Side-chain replacements in an antibody Fv modelled against a bacterial dinitrogenase iron-molybdenum cofactor biosynthesis domain-containing protein

The binder covered a largely helical surface of the target, where acidic side chains lay beside aromatic ones, bordered by loops. All structures and outcomes were computed rather than measured, so every statement about binding is a prediction.

Target: MKIVIISKAEYVAPRFDLATEVTIYSVISGRTKGEPRTVLLPGPSGDDLCGLILKEDANMIVCGGIEEEHYQYLVWKKIKVVDRVIGKTADVLSLALAGNLQAGAIVRGEVDGGSEK

Starting Fv: VH: EVQLVESGGDLVKPGGSLKLSCAASGFTVSKYRMSWVRQTPDKRLEWVATIYPRIPDIYYPDTVKGRFTISRDNAKNTLYLQMSSLKSEDTAMYYCTRAKLNFGPQPPQMDYWGQGTSVTVSS VL: NIMMTQSPSSLAVSAGEKVTMNCKSSQSLFVSYLGKNRLAWYQQKPGQSPKLLIYWASNRASGVPDRFTGSGSGTDFTLTISSVQTEDLAVYYCHQWSSSSQETFGGGTKLEIK

The two are predicted to dock like this:
Amino acid sequence: MKIVIISKAEYVAPRFDLATEVTIYSVISGRTKGEPRTVLLPGPSGDDLCGLILKEDANMIVCGGIEEEHYQYLVWKKIKVVDRVIGKTADVLSLALAGNLQAGAIVRGEVDGGSEK
Amino acid sequence: EVQLVESGGDLVKPGGSLKLSCAASGFTVSKYRMSWVRQTPDKRLEWVATIYPRIPDIYYPDTVKGRFTISRDNAKNTLYLQMSSLKSEDTAMYYCTRAKLNFGPQPPQMDYWGQGTSVTVSS
Amino acid sequence: NIMMTQSPSSLAVSAGEKVTMNCKSSQSLFVSYLGKNRLAWYQQKPGQSPKLLIYWASNRASGVPDRFTGSGSGTDFTLTISSVQTEDLAVYYCHQWSSSSQETFGGGTKLEIK
């Protein structure tokens, strides 16, 4: 199983069509296998990103805002799209592995004793 | 039978406002990509606004962004175009259109058009 | 914005003749992951609303006669009518939707029957 997070550094990218980075996780029995792979695109393109997602044989993608044409095509290809997600990739991944990540999620990091704003 | 019937076109002065309606029958508006396309007096076609069925995914060209608002009323099965700060360049026949979503072989192309409603913006 | 240029702006032919009209875009409309071009053709007969004729550059819409053929890829597209009928008197528009906020139509080609 492959989960692709549309990323900007350590965060889910706010917009699918402006992202230039994806992080790819191989998942077996609900756990990541090996190190995640980061792929950089030469420039922002929602079309090229859809092509990459298909080429990688992704089962699930996690992203921020996504245009309806791309969303509907990926879903038609049987790829689960969890969109409108805000949060760090590590925290978002943990929820996805547990089956607890929903579209529209705002994922706060762990609170370490009141230093959060 | 799929039908789209536009109404609300009128003569208005520059700076005025107008709300167009598109009554739909034979399908559920909220399940389709719906658009407004206008035809100016010189017969050019110009895309004006699109609303998608999932979450408020709404798009406008720069020529109308901030002045026009597309919306729908699912209970009335009706699409709307609220126009404000109207200019003479907005004079056109306004068409309501339907397209299927981009599932498989079906493109988001406008397969049904209404008869149009005429808007004239003149001093 | 992607510019769409149609040529000729008008033409007149006799029934039964072959007609070719062109549409050029300022940027490629080919989408590699779809293997398709984001281009459509519309027909507008006098006093009528536009009607979808061709989508994905070459696919005929339902009910469109076989005499209508769309072709081309990238930036150059052609609509061909193999044997023009009198009911084909119309203006023909090409249309692109390369992004959700950039949909443009060509200026149209007016077809008249002598």
């Amino acid at each position: 199983m492959k989960i692709v997070i549309i990323s900007k550094a350590e965060y889910v990218a706010p917009r699918f069509d402006l992202a230039t980075e994806v992080t790819i996780y191989s998942v077996i029995s609900g756990r990541t296998k090996g190190e995640p792979r980061t792929v950089l695109l030469p420039g922002p393109s929602g079309d090229d990103l859809c092509g990459l997602i298909l080429k990688e044989d992704a089962n699930m993608i996690v992203c921020g805002g996504i245009e309806e044409e791309h969303y509907q095509y990926l879903v038609w290809k049987k790829i689960k799209v969890v969109d409108r997600v805000i949060g760090k990739t590590a925290d978002v991944l943990s929820l996805a592995l547990a089956g607890n990540l929903q579209a529209g999620a705002i994922v706060r990091g762990e609170v370490d004793g009141g230093s959060e704003k | 039978e799929v039908q789209l019937v536009e109404s609300g076109g009128d003569l208005v002065k520059p700076g005025g406002s107008l709300k167009l309606s598109c009554a739909a029958s034979g399908f559920t508006v909220s399940k389709y990509r719906m658009s407004w396309v206008r035809q100016t007096p010189d017969k050019r076609l110009e895309w004006v606004a699109t609303i998608y069925p999932r979450i408020p995914d709404i798009y406008y060209p720069d020529t109308v962004k901030g002045r026009f608002t597309i919306s729908r009323d699912n209970a009335k099965n009706t699409l709307y175009l609220q126009m404000s700060s109207l200019k003479s360049e907005d004079t056109a026949m306004y068409y309501c259109t339907r397209a299927k979503l981009n599932f498989g072989p079906q493109p988001p192309q406008m397969d049904y058009w209404g008869q149009g409603t005429s808007v004239t913006v003149s001093s | 914005n992607i510019m769409m240029t149609q040529s000729p702006s008008s033409l007149a032919v006799s029934a039964g003749e072959k007609v070719t009209m062109n549409c050029k875009s300022s940027q490629s409309l080919f989408v590699s992951y779809l293997g398709k071009n984001r281009l459509a053709w519309y027909q507008q007969k006098p006093g009528q609303s536009p009607k979808l004729l061709i989508y994905w550059a070459s696919n005929r819409a339902s009910g469109v006669p076989d005499r209508f053929t769309g072709s081309g890829s990238g930036t150059d597209f052609t609509l061909t009518i193999s044997s023009v009928q009198t009911e084909d008197l119309a203006v023909y528009y090409c249309h692109q939707w390369s992004s959700s906020s950039q949909e443009t139509f060509g200026g149209g080609t007016k077809l008249e029957i002598k």

Numbering runs sequentially along each chain and follows no antibody scheme. Binder residues are marked heavy-chain or light-chain; all others belong to the target. Each step was compared with the parent, the best design up to that point.

Step 1. The Fv carrying heavy-chain Asn102Tyr + light-chain Tyr33Val was predicted to bind far less well than the parent, and no reliable complex emerged. Heavy-chain Asn102 had made no lasting contact, whereas light-chain Tyr33 had rested against Asp47, Cys50, Gly51, Leu54 and Tyr73. Valine probably could not span that patch, although the replacements were not separated.

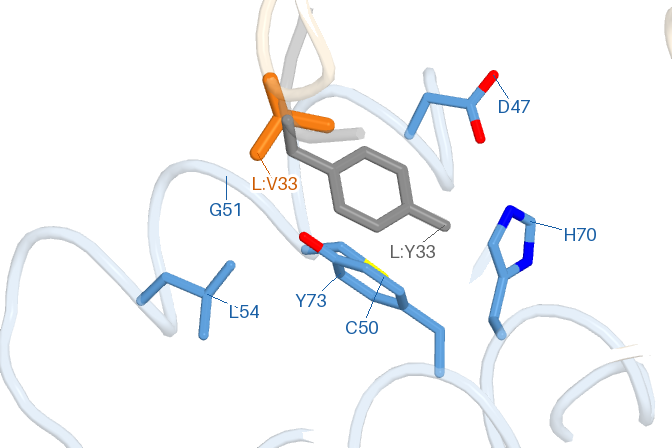
Light-chain Tyr33Val is shown near Asp47, Cys50 and Tyr73, with the old side chain gray, the new one orange and target residues blue. The close-ups each come from a single predicted structure, whose polar contacts are dashed; the description keeps to bonds found in a majority of the models.

Step 2. Heavy-chain Arg54Met + Asn102Thr greatly weakened predicted binding, leaving the Fv without a dependable placement. Heavy-chain Arg54 had formed salt bridges with Glu68 and Asp83 and lain against Tyr71, despite the nearby positive charge of Arg84. Methionine is long but uncharged, so the loss of those bridges was a plausible cause.

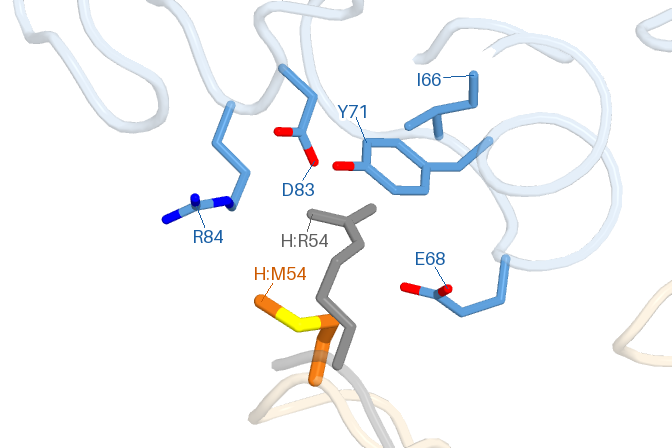
Heavy-chain Arg54Met is overlaid on the parent's pose near Glu68, Tyr71 and Asp83.

Step 3. Heavy-chain Tyr52Asp + Pro53Ser greatly strengthened predicted binding, and the variant became the parent. Heavy-chain Tyr52 had leaned on Glu68, which both new residues only grazed. The Fv shifted: heavy-chain Ile55 formed a backbone-to-backbone hydrogen bond with Ile66, heavy-chain Pro56 reached Arg15, and heavy-chain Asp57 left the like-charged Glu68. Removing a bulky ring and a rigid proline may have let CDR-H2 settle differently.

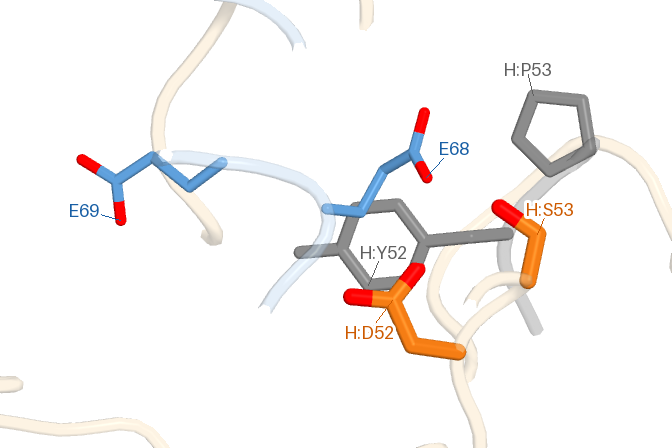
Heavy-chain Tyr52Asp + Pro53Ser is shown beside Glu68 and Glu69.

Step 4. Set against the parent, heavy-chain Pro56Ile + light-chain Val31Ala was inferior in predicted binding. Heavy-chain Pro56 had nestled against Arg15, Gly65 and Ile66; in a shifted pose, the isoleucine met Arg84 instead. The backbone bond to Ile66 disappeared, and the smaller light-chain Ala31 scarcely reached Asp47. Either loss could have contributed.

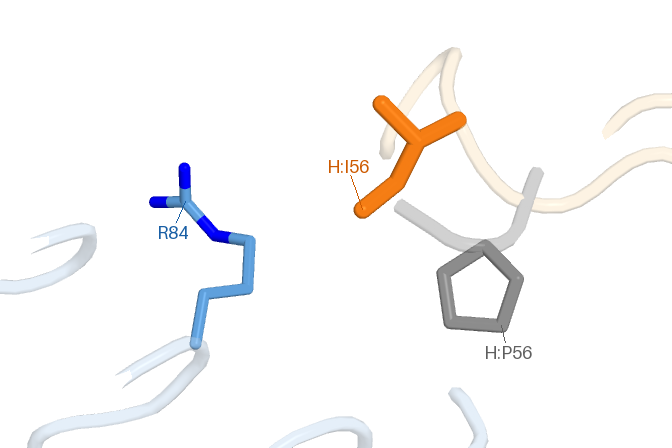
Heavy-chain Pro56Ile is shown near Arg84, with the old binder overlaid on the new pose.

Step 5. With heavy-chain Arg54His + Pro105His + light-chain Leu34Glu, the prediction was severe impairment, and no credible pose was found. Histidine lacks the reach and steady charge with which heavy-chain Arg54 had engaged Glu68 and Asp83. Heavy-chain Pro105 had contacted Tyr73 and Trp76, and light-chain Leu34 had contacted Tyr73, so polar replacements probably suited that aromatic patch poorly too.

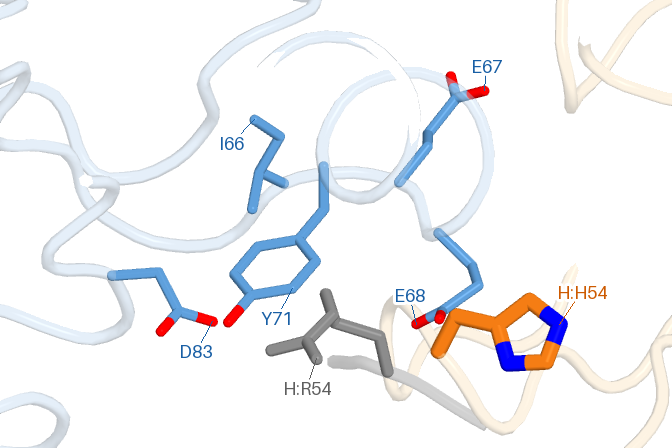
Heavy-chain Arg54His is overlaid on the parent's pose near Glu68, Tyr71 and Asp83.

Step 6. Predicted affinity after heavy-chain Pro56Ile + Pro107Arg stood below that of the parent. The isoleucine kept the proline's partners and added Glu67, while heavy-chain position 107 stayed clear of the target. The backbone bond to Ile66 was again lost, and heavy-chain Asp57 approached Glu67, a potentially repulsive pairing.

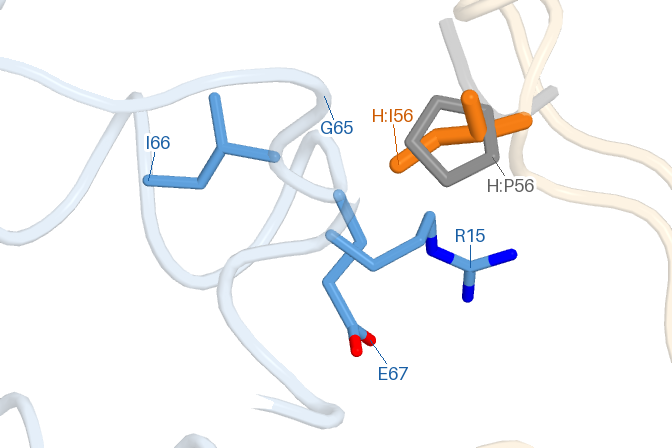
Heavy-chain Pro56Ile is shown with Arg15, Gly65, Ile66 and Glu67.

Step 7. The Fv carrying heavy-chain Asp57Asn + Pro108Phe roughly matched the parent in predicted binding and was not retained. Unlike the aspartate, the asparagine hydrogen-bonded to the Ile66 backbone, but heavy-chain Ile55 lost its own bond there, perhaps an even trade. Heavy-chain Pro108 had brushed Glu69, and the phenylalanine found no steady partner.

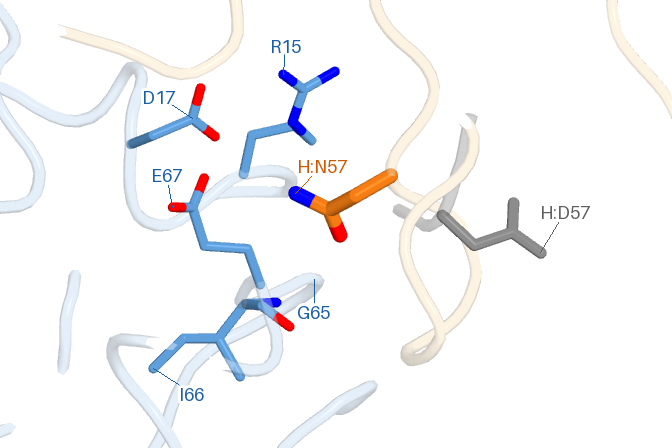
Heavy-chain Asp57Asn is shown near Gly65, Ile66 and Glu67.

Step 8. Heavy-chain Asp57Asn + Leu101Ile + light-chain Val31Ala improved predicted binding, and all were carried forward. Heavy-chain Ile101 lay against Glu68 and Glu69, where the leucine had held no stable contact. Heavy-chain Asn57 only skimmed Ile66, as light-chain Ala31 did Asp47. In the shifted pose, heavy-chain Ser53 hydrogen-bonded to Glu68, heavy-chain Phe103 reached Glu69, and heavy-chain Arg54 released Glu68. Closer CDR-H3 packing may have helped, though no replacement was tested alone.

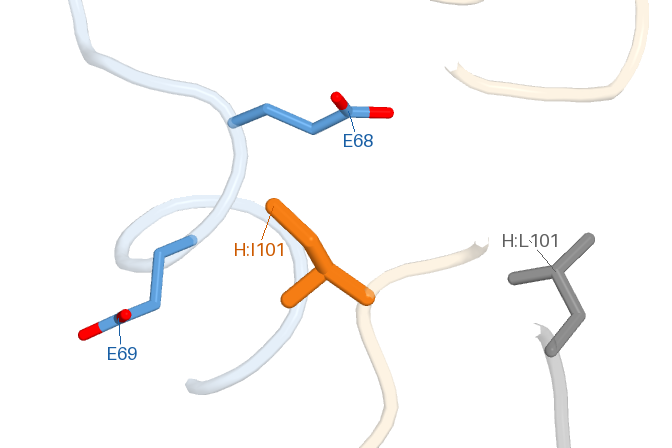
Heavy-chain Leu101Ile is shown beside Glu68 and Glu69, with the old binder overlaid on the new pose.

Step 9. Heavy-chain Pro56Ile + light-chain Ser100Gly left predicted binding essentially as it was, and the parent stood. Heavy-chain Pro56 had by now lost its contacts, and the isoleucine took over Arg84 from heavy-chain Ile55. The glycine gave up a marginal contact with Glu67, which gained a hydrogen bond from light-chain Ser99. These exchanges apparently balanced.

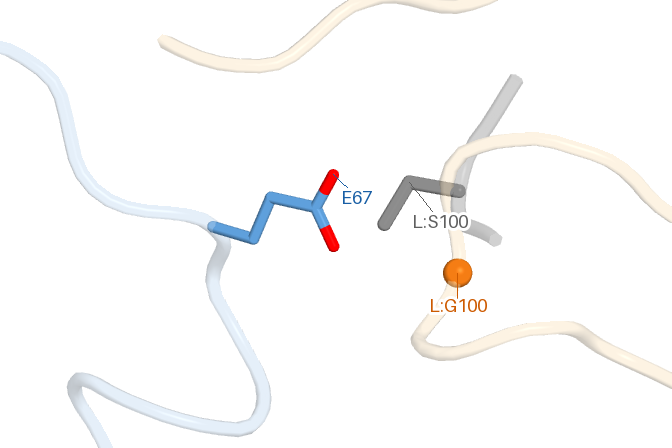
Light-chain Ser100Gly is shown near Glu67.

Step 10. Compared with the parent, heavy-chain Pro56Ile + Pro108Phe proved inferior in modelled binding. The isoleucine again supplanted heavy-chain Ile55 at Arg84, heavy-chain Asn57 bonded to the Ile66 backbone, and neither residue at heavy-chain position 108 engaged the target. The contacts did not explain the decline.

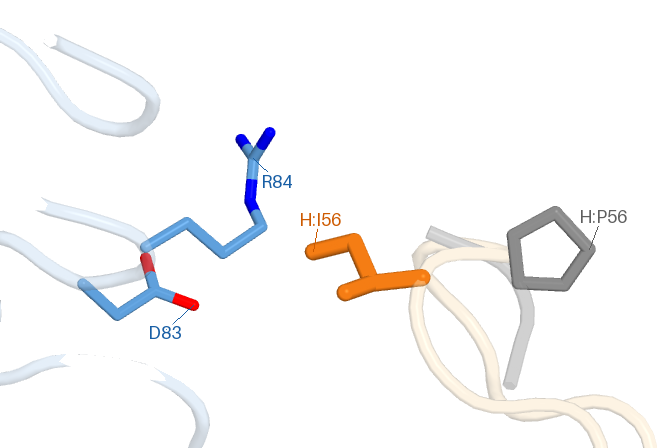
Heavy-chain Pro56Ile is shown near Asp83 and Arg84.

Step 11. When heavy-chain Arg33His + Arg54Leu was introduced, the prediction was severe impairment, without a trustworthy complex. Heavy-chain Arg33 had formed a salt bridge with Glu68, while heavy-chain Arg54 had paired with Asp83 and hydrogen-bonded to Tyr71. The variant presumably suffered from withdrawing both positive charges from an acidic surface.

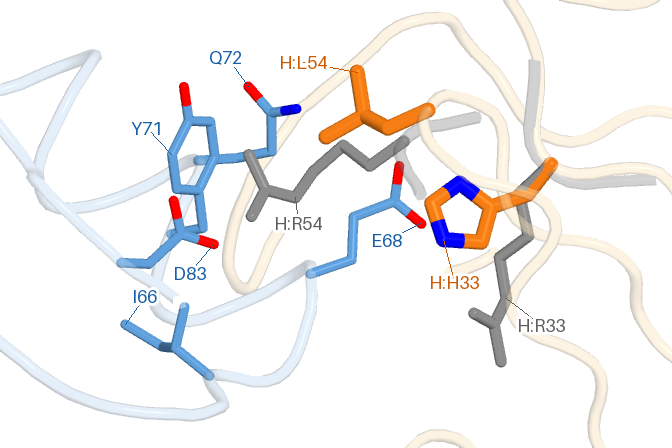
Heavy-chain Arg33His + Arg54Leu is overlaid on the parent's pose near Glu68, Tyr71 and Asp83.

Step 12. Predicted affinity after heavy-chain Ile55Gly + light-chain Gln102Pro stood about level with that of the parent, which was kept. Glycine surrendered the isoleucine's contact with Arg84, perhaps offset by a new hydrogen bond from heavy-chain Asn57 to the Ile66 backbone. Light-chain position 102 had no persistent contact before or after.

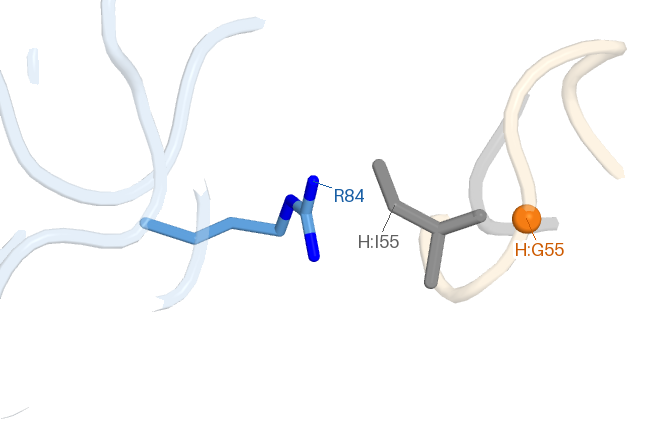
Heavy-chain Ile55Gly is shown near Arg84.

Step 13. The Fv carrying heavy-chain Asp52Leu + Arg54Tyr + light-chain Ala31Ser fell far short of the parent in predicted binding and could not be placed with confidence. Leucine removed the like charge of heavy-chain Asp52 beside Glu68, and light-chain Ala31 had hardly met Asp47. Tyrosine, however, could not reproduce the salt bridge to Asp83. Every replacement of heavy-chain Arg54 had now accompanied a collapse, though always alongside other changes.

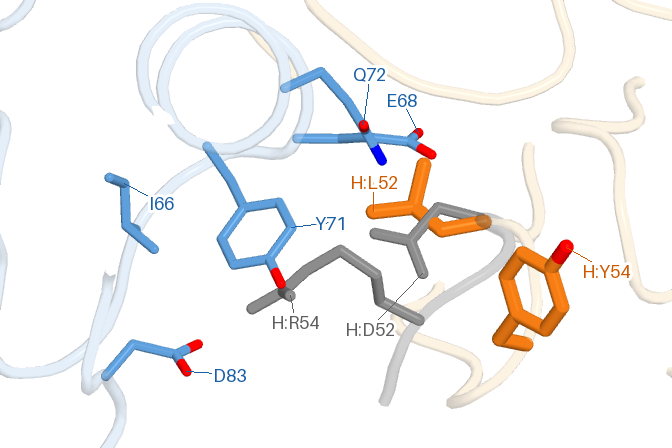
Heavy-chain Asp52Leu + Arg54Tyr is overlaid on the parent's pose near Glu68, Tyr71 and Asp83.

Step 14. Light-chain Arg38Lys + Ser100Arg sharply weakened predicted binding. The lysine preserved the salt bridges to Asp47 and Glu69. The new arginine, replacing a serine that just reached Glu67, bridged to Glu67 and Glu69 and hydrogen-bonded to His70. These seemingly favorable contacts did not account for the result.

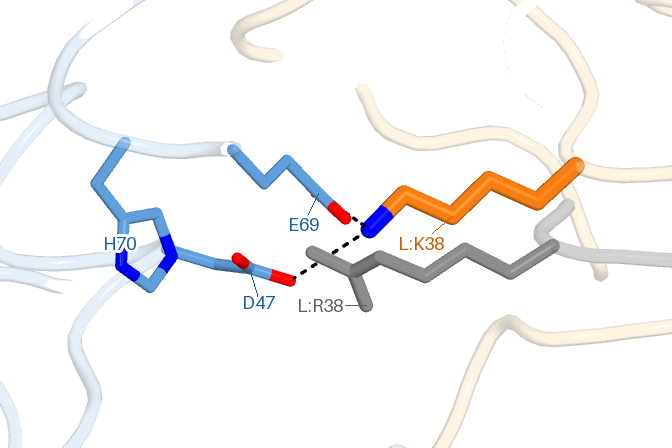
Light-chain Arg38Lys is shown with Asp47, Glu69 and His70.

Step 15. Heavy-chain Ile101Ala + Phe103Leu greatly reduced predicted binding. The isoleucine had covered Glu68 and Glu69, and the phenylalanine had spread over Glu69, Gln72, Tyr73 and Trp76. Neither smaller residue held a contact, and the pose moved, suggesting that this helix needed substantial nonpolar bulk from CDR-H3.

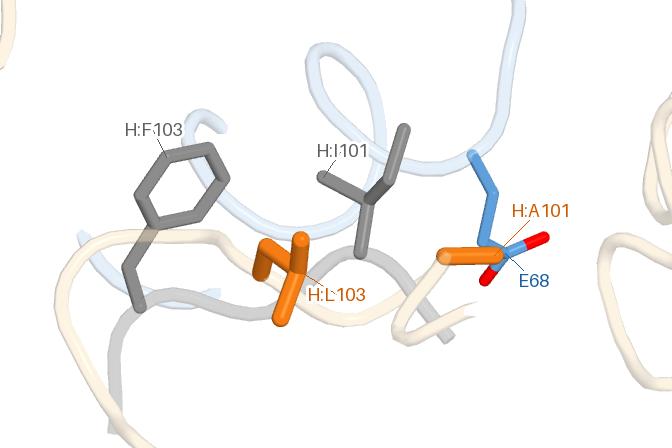
Heavy-chain Ile101Ala + Phe103Leu is shown near Glu68, with the old binder overlaid on the new pose.

Step 16. Set against the parent, heavy-chain Arg33Asp + Gly104Tyr + light-chain Ser100Arg was far inferior in predicted binding. Charge reversal at heavy-chain position 33 abolished its salt bridge to Glu68, a likely cost even though heavy-chain Arg54 regained one. Like their predecessors, the tyrosine only grazed Trp76 and the light-chain arginine only grazed Glu67.

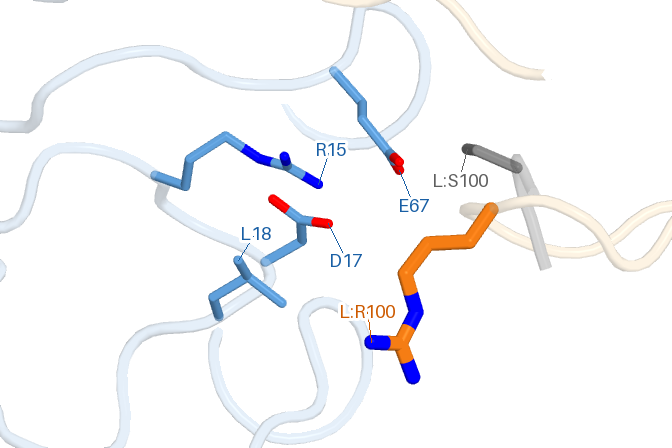
Light-chain Ser100Arg is shown near Arg15, Asp17 and Glu67, with the old binder overlaid on the new pose.

Step 17. With heavy-chain Ile55Gly + Pro56Ile, the prediction was improvement, and the variant was adopted. Contact with Arg84 passed from heavy-chain position 55 to the new isoleucine, and heavy-chain Asn57 bonded to the Ile66 backbone. Neither replacement had yielded a gain with other partners, and step 10 had shown similar contacts. The flexible glycine may have helped the loop accommodate its branched neighbor.

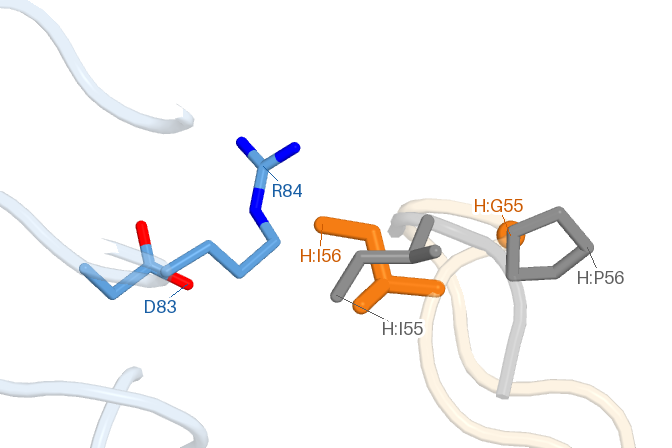
Heavy-chain Ile55Gly + Pro56Ile is shown near Asp83 and Arg84.

The step 17 design was the best overall, with a confidently modelled interface and predicted binding far above that of the starting Fv. It carried heavy-chain Tyr52Asp + Pro53Ser + Ile55Gly + Pro56Ile + Asp57Asn + Leu101Ile and light-chain Val31Ala.

Final Fv: VH: EVQLVESGGDLVKPGGSLKLSCAASGFTVSKYRMSWVRQTPDKRLEWVATIDSRGINIYYPDTVKGRFTISRDNAKNTLYLQMSSLKSEDTAMYYCTRAKINFGPQPPQMDYWGQGTSVTVSS VL: NIMMTQSPSSLAVSAGEKVTMNCKSSQSLFASYLGKNRLAWYQQKPGQSPKLLIYWASNRASGVPDRFTGSGSGTDFTLTISSVQTEDLAVYYCHQWSSSSQETFGGGTKLEIK

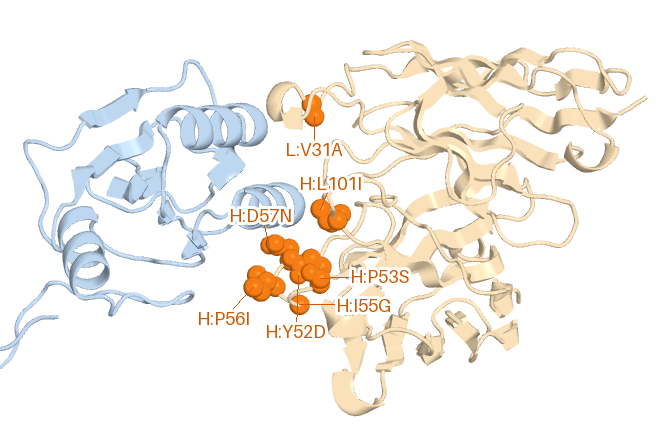
The final complex is shown with the target pale blue, the binder pale orange and side chains differing from the start as orange spheres.

For this target, the predictions favored arginines facing the acidic groups: heavy-chain Arg33 at Glu68, heavy-chain Arg54 at Asp83, and light-chain Arg38 at Asp47 and Glu69. They favored large nonpolar or aromatic side chains over the helices, with heavy-chain Ile101 on Glu68, Glu69 and Gln72, heavy-chain Phe103 on Tyr73 and Trp76, and light-chain Tyr33 and Leu34 around Tyr73. In CDR-H2, they favored small polar residues, heavy-chain Ser53 bonding to Glu68 and heavy-chain Asn57 to the Ile66 backbone, together with a glycine-isoleucine pair that placed the isoleucine on Arg84. Judged from combined replacements, the changes to avoid were removing those arginines, shrinking the aromatic side chains and adding arginine at light-chain position 100. Charge alone was an incomplete guide, since heavy-chain Asp52 was tolerated beside Glu68 and extra salt bridges did not guarantee better predicted binding.